Student: The target is the thiamine biosynthesis protein ThiS from Burkholderiales.

Target sequence: MSTHIQIFLDDQALSLPAPLSLADLLQAHQRAPESVATALNGMFVAREARAQTQLAHGDAVLLFKAIVGG

Starting nanobody: QVQLQESGGGLVQAGGSLRLSCAASGNTSNIVWMGWYRQAPGKERELVAGIWGGGTIGYADSVKGRFTISRDNAKNTVYLQMNSLKPEDTAVYYCAVTALLPSLGGLIYDYWGQGTQVTVSS

In silico complex, binder last:
Amino acid sequence: MSTHIQIFLDDQALSLPAPLSLADLLQAHQRAPESVATALNGMFVAREARAQTQLAHGDAVLLFKAIVGG
Amino acid sequence: QVQLQESGGGLVQAGGSLRLSCAASGNTSNIVWMGWYRQAPGKERELVAGIWGGGTIGYADSVKGRFTISRDNAKNTVYLQMNSLKPEDTAVYYCAVTALLPSLGGLIYDYWGQGTQVTVSS
Repeated sequence: MSTHIQIFLDDQALSLPAPLSLADLLQAHQRAPESVATALNGMFVAREARAQTQLAHGDAVLLFKAIVGG
Repeated sequence: QVQLQESGGGLVQAGGSLRLSCAASGNTSNIVWMGWYRQAPGKERELVAGIWGGGTIGYADSVKGRFTISRDNAKNTVYLQMNSLKPEDTAVYYCAVTALLPSLGGLIYDYWGQGTQVTVSS
């Protein structure tokens, strides 16, 4: 049983203990949930779905700045 | 640097319970994951249970339903409640933590405890 998976956050490979969710990844990087938009393997993941979105080895996560405005 | 102090190991009869604790001290603000590994004589070290700061928990199949991991974020302490212990659970149990240093581009660093012996007699 592997204890770490490799994922990609933007252009950086990370080796992190599994299991983890997209929400765990953001919290580990000290990102407020509302400060970013996220895509997993090219698919948008809504803020509300992040805690239920489990990351797997080889997953690619892209972060985008959230639009700031009222 | 992070220092880990483990406690709670010992000798117990099969069917009994033990609770392991591991308190982290030092630069703890970057700890993102805490967990327990074990290594029995002649076997590879294996992950037993782990918990993310956000609450995601994983268990080895061999301990599901018998062991419970929890953490106290205010004390930077992780606990492993081990119930219904079997002789096969006999091992040195190691606390481990993963730290992530965002200011250094996301460097990942693992810290290990010295291990605590758990012996389950039949």

Tutor: All structures and binding outcomes here come from computer prediction, not laboratory measurement.

Student: Numbering each chain sequentially, the nanobody's G54 in CDR2 makes a backbone hydrogen bond to target Q27. What is the verdict on G54→R?

Tutor: Detrimental, by prediction, so the starting design remains the current lead. The mutant has no reliable placement on the target. A long arginine may not fit so close to the target's helix.

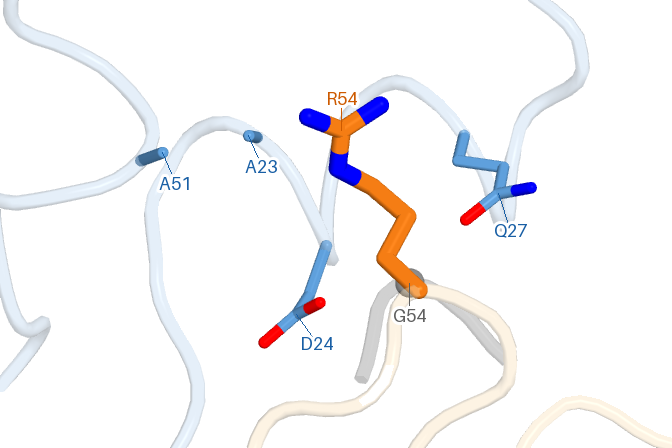
G54→R near target A23, D24, Q27 and A51, with the old side chain gray, the new one orange and target residues blue. Dashes in these pictures mark polar contacts in a single prediction; the discussion ignores those that don't recur across predictions.

Student: In CDR3, the backbone of G105 hydrogen-bonds to target Q12. True or false: G105→R binds less tightly than the current lead.

Tutor: False; predicted binding is roughly equal, and the lead stays. The mutant's pose is uncertain, so I can't say what the arginine touches.

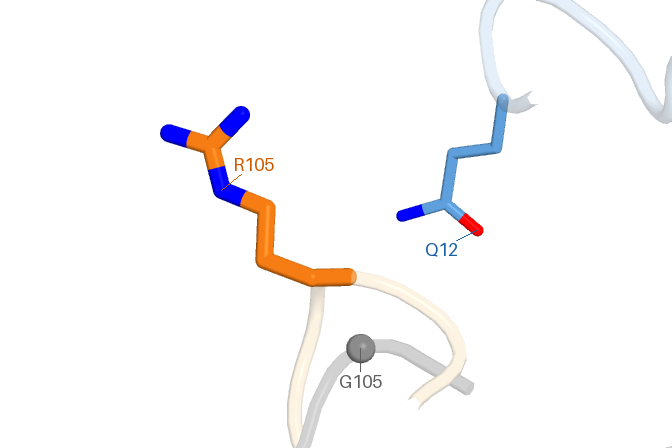
G105→R beside target Q12.

Student: I108 in CDR3 rests against target L14 and L16. Gain, loss or no change from I108→Y?

Tutor: A predicted gain, and this becomes the current lead. Tyrosine keeps L16, gives up L14, and both packs against and hydrogen-bonds to target H29. A ring with a polar tip probably suits this meeting of leucine and histidine. Elsewhere, binder Y37 and T98 stop packing on target T3 and P17, respectively.

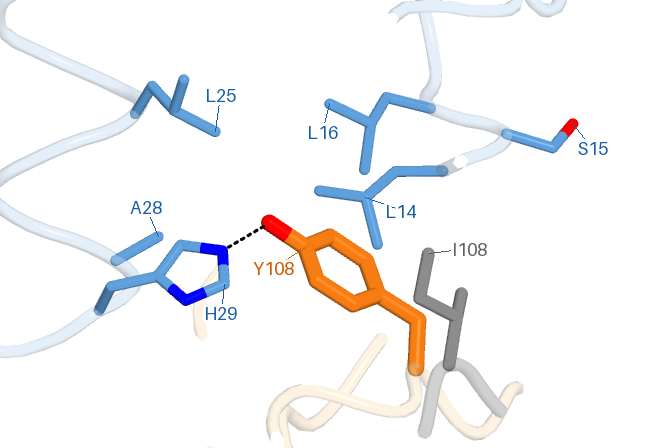
I108→Y among target L14, L16, A28 and H29.

Student: In this lead, binder G54 only grazes target D24 and Q27. What is the verdict on G54→Y?

Tutor: Predicted to be detrimental, so it is dropped. Again no dependable pose emerges. With both arginine and tyrosine faring worse, this spot probably lacks room or needs glycine's backbone flexibility.

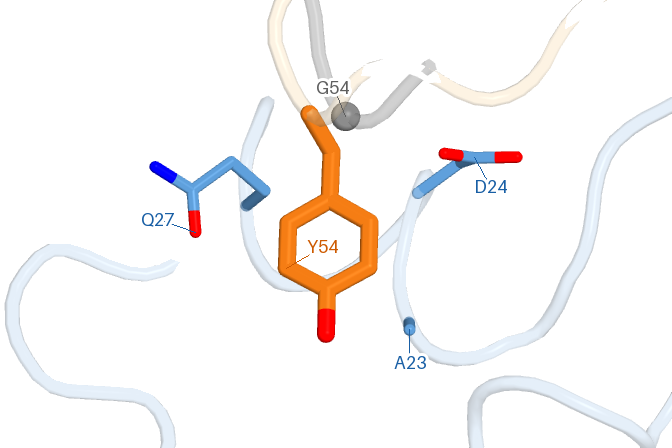
G54→Y near target A23, D24 and Q27.

Student: In CDR3, G105 now just brushes target Q12, and G106 has no consistent contact. True or false: G105→S with G106→I weakens binding.

Tutor: False; the computed binding is about equal, and neither is kept. Serine still only brushes Q12, while isoleucine settles against target Q12 and H29. Added contact evidently need not bring a benefit.

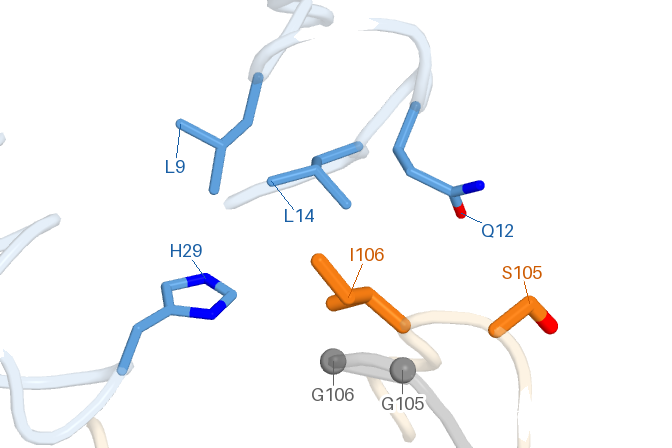
G105→S and G106→I near target L9, Q12, L14 and H29.

Student: W33 in CDR1 lies against target P17. Gain, loss or no change from W33→G?

Tutor: A large predicted loss, with no trustworthy pose, so W33 stays. Aromatic rings stack well on proline, and glycine probably leaves that surface uncovered.

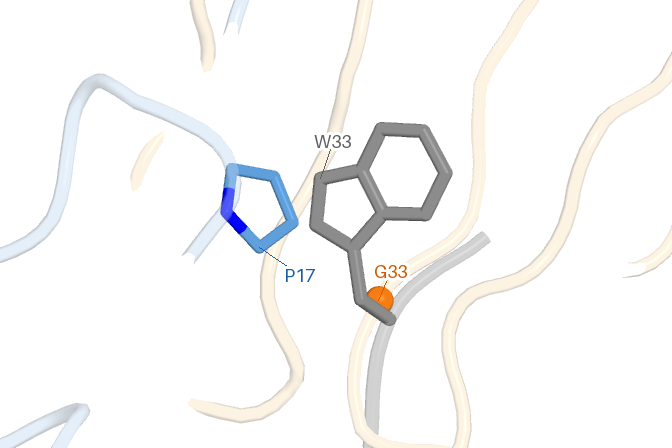
W33→G beside target P17.

Student: G55 in CDR2 has only a glancing contact with target D24. What is the verdict on G55→N?

Tutor: Neutral in the prediction, and the lead is unchanged. Asparagine is just as marginal against D24, which suggests this side chain has little role in the interface.

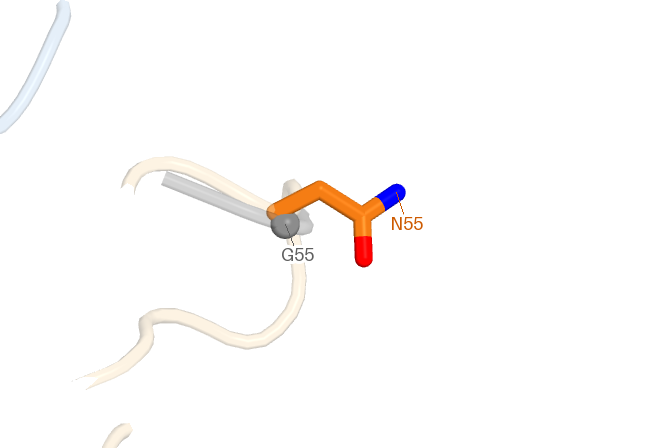
G55→N, with no target residue near enough to draw.

Student: W52 in CDR2 packs against target L16, P17, L20 and D24, and hydrogen-bonds to the backbone of P17 and P19. L107 in CDR3 skims target Q12. True or false: W52→E with L107→N weakens binding.

Tutor: True, it is predicted to bind much less tightly, and both are discarded. There is no convincing pose. I suspect W52→E, which replaces a broad ring with a negative charge beside nonpolar residues and the acidic D24, but neither mutation is tested alone.

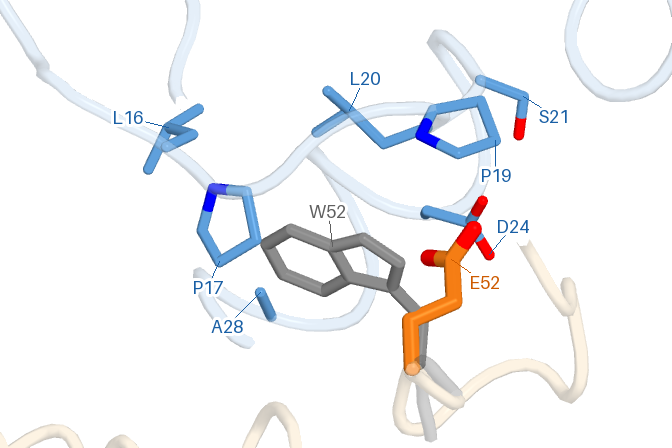
W52→E, laid onto the earlier design's pose, among target L16, P17, P19, L20 and D24.

Student: In CDR3, A99 has no stable target contact, and L100 leans on target H29. Gain, loss or no change from A99→V with L100→F?

Tutor: A large predicted gain, and both enter the current lead. Phenylalanine covers target H29 and Q30, while valine still makes no lasting contact. The ring plausibly suits the flat histidine, though valine could help by shaping the loop, so the credit stays with the pair.

The rest shifts too. Binder Y37, T56 and T98 gain packing on target T3, D24 and P17, respectively. Binder L47 leaves T3, and W52 loses its packing on L16 and its hydrogen bond to P17.

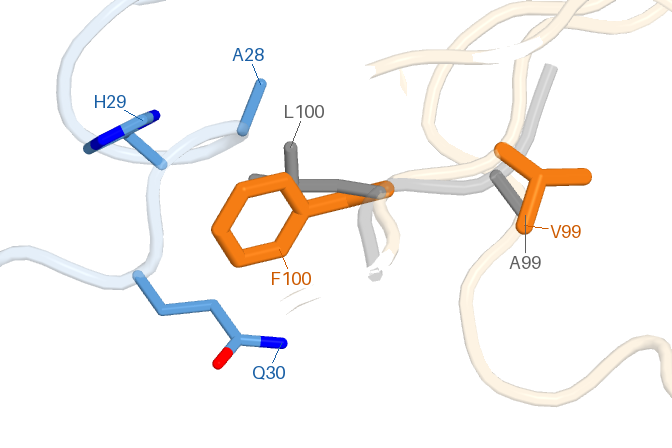
A99→V and L100→F near target A28, H29 and Q30.

Student: G58 in CDR2 hardly reaches target P19. What is the verdict on G58→N?

Tutor: Beneficial, as modelled, and it joins the current lead. Asparagine packs against P19, probably filling space that glycine leaves empty beside this target loop.

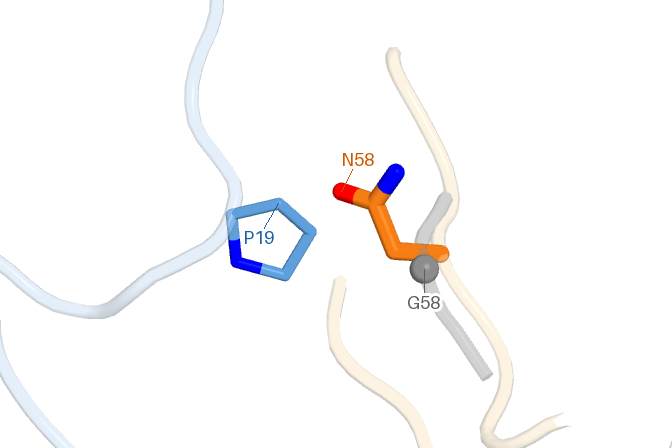
G58→N beside target P19.

Student: N30 in CDR1 hydrogen-bonds to target Q30. True or false: N30→S binds less tightly than the current lead.

Tutor: False; expected binding is much the same, and the lead keeps N30. The shorter serine has no regular target contact, so that hydrogen bond seems to contribute little, perhaps because water can replace it.

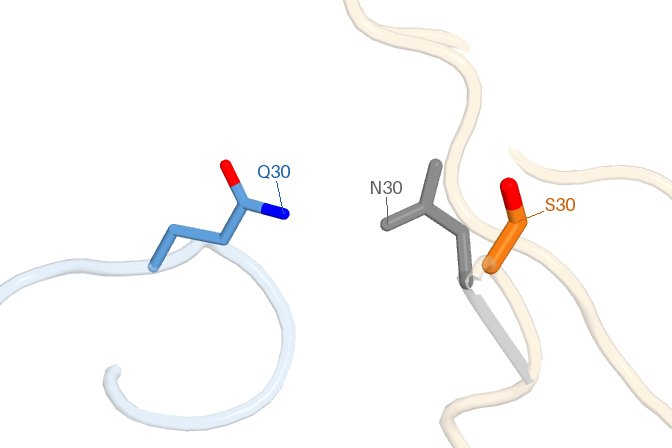
Binder N30→S beside target Q30.

Student: Binder F100 sits against target H29 and Q30. Gain, loss or no change from F100→N?

Tutor: A predicted loss, so F100 stays. Asparagine only grazes target A28, H29 and Q30, although binder L107 picks up packing on Q12. A small polar group apparently cannot replace the ring's broad surface.

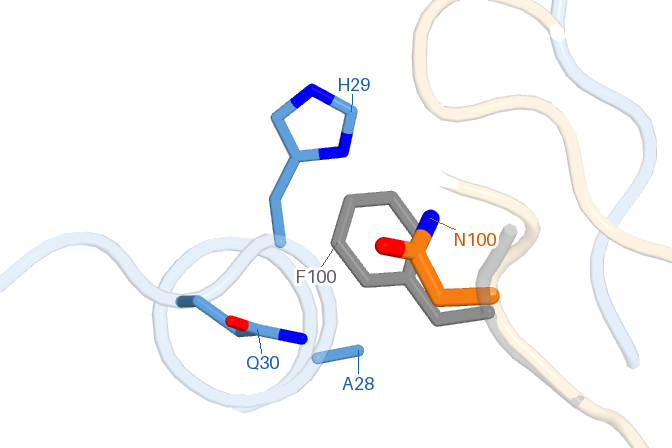
F100→N near target A28, H29 and Q30.

Student: Binder N58 packs against target P19, and F100 against H29 and Q30. What is the verdict on N58→T together with F100→N?

Tutor: Detrimental in the model, and neither is adopted. Threonine still covers P19, while N100 again makes only faint contact with A28, H29 and Q30. Since F100→N is unfavorable alone, it could explain the loss without any harm from threonine.

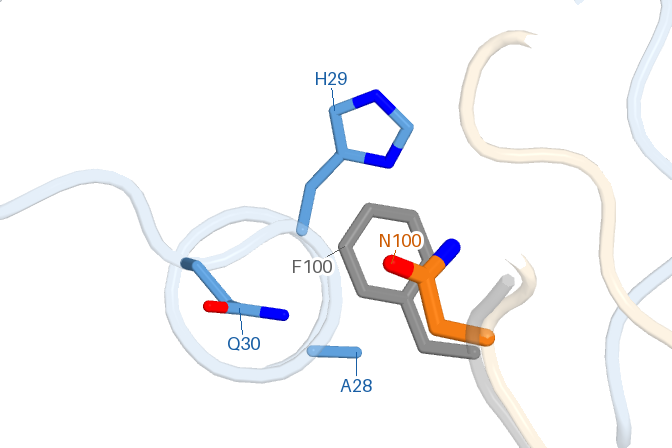
The F100→N mutation of this pair, near target A28, H29 and Q30.

Student: Binder W33 still lies against target P17. True or false: W33→V weakens binding.

Tutor: True, predicted binding is far weaker, and the lead stands. The complex has no reliable pose. Valine is hydrophobic yet suffers as glycine does, so tryptophan's size or flat ring probably matters.

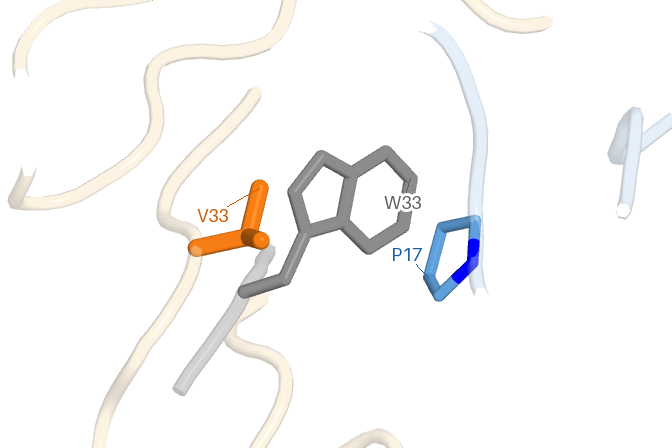
W33→V beside target P17.

Student: T98 in CDR3 also packs against target P17. Gain, loss or no change from T98→V?

Tutor: No predicted change, so T98 remains. The similarly shaped valine keeps that contact, suggesting the hydroxyl is dispensable. Elsewhere, binder G106 gains a backbone hydrogen bond to target Q12, and W52 loses packing on A28.

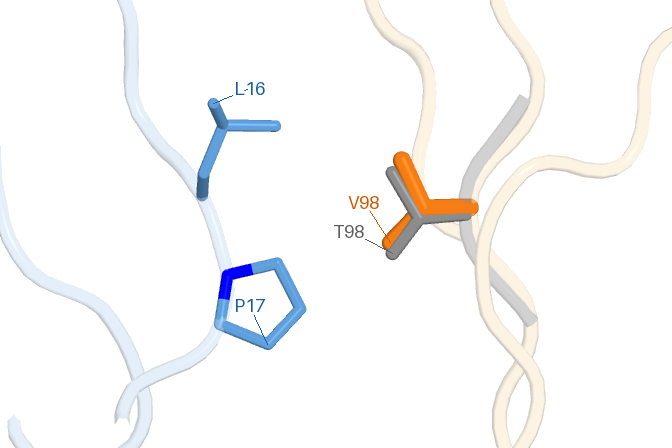
T98→V near target L16 and P17.

Student: In this lead's CDR3, Y108 packs against target L14, L16, A28 and H29, hydrogen-bonding to the H29 side chain and the backbone of A28 and H29. D110 packs against and hydrogen-bonds to target H4. What is the verdict on Y108→T with D110→G?

Tutor: Strongly detrimental, by prediction, and both are rejected. No credible pose remains. Threonine probably cannot span the gap from strand to helix, and glycine has no side chain to offer H4, but their separate effects are unknown.

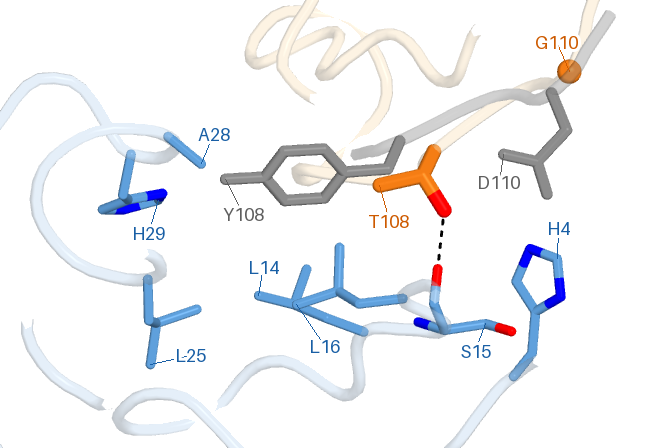
Y108→T and D110→G near target H4, L14, L16, A28 and H29.

Student: Which design is best overall?

Tutor: The current lead, carrying G58→N, A99→V, L100→F and I108→Y. It has a confidently modelled interface and is predicted to bind far better than the start.

Final sequence: QVQLQESGGGLVQAGGSLRLSCAASGNTSNIVWMGWYRQAPGKERELVAGIWGGGTINYADSVKGRFTISRDNAKNTVYLQMNSLKPEDTAVYYCAVTVFLPSLGGLYYDYWGQGTQVTVSS

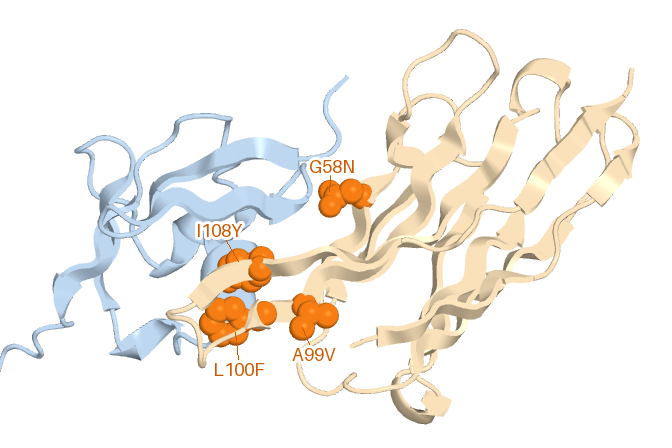
The whole final complex, with the target pale blue, the binder pale orange and side chains that differ from the start as orange spheres.

Student: So what does this target want from a binder?

Tutor: The predictions favor aromatic side chains over the target's L14 to L20 stretch and the helix ending near H29. Binder W33 covers P17, and Y108 bridges the leucines and the helix while adding hydrogen bonds. F100, introduced with V99, covers H29 and Q30. W52 spans P17, L20, D24 and A28, though its importance is inferred from contacts and a double mutation. A modest side chain such as asparagine at binder position 58 helps against P19, and D110 may help at H4.

The predictions disfavor bulk at binder position 54 and smaller replacements for the aromatics, especially W33. The mutations tried at binder positions 30, 55, 98, 105 and 106 make little computed difference, so fitting rings to the proline, leucine and histidine surfaces appears to matter more than adding contacts around them.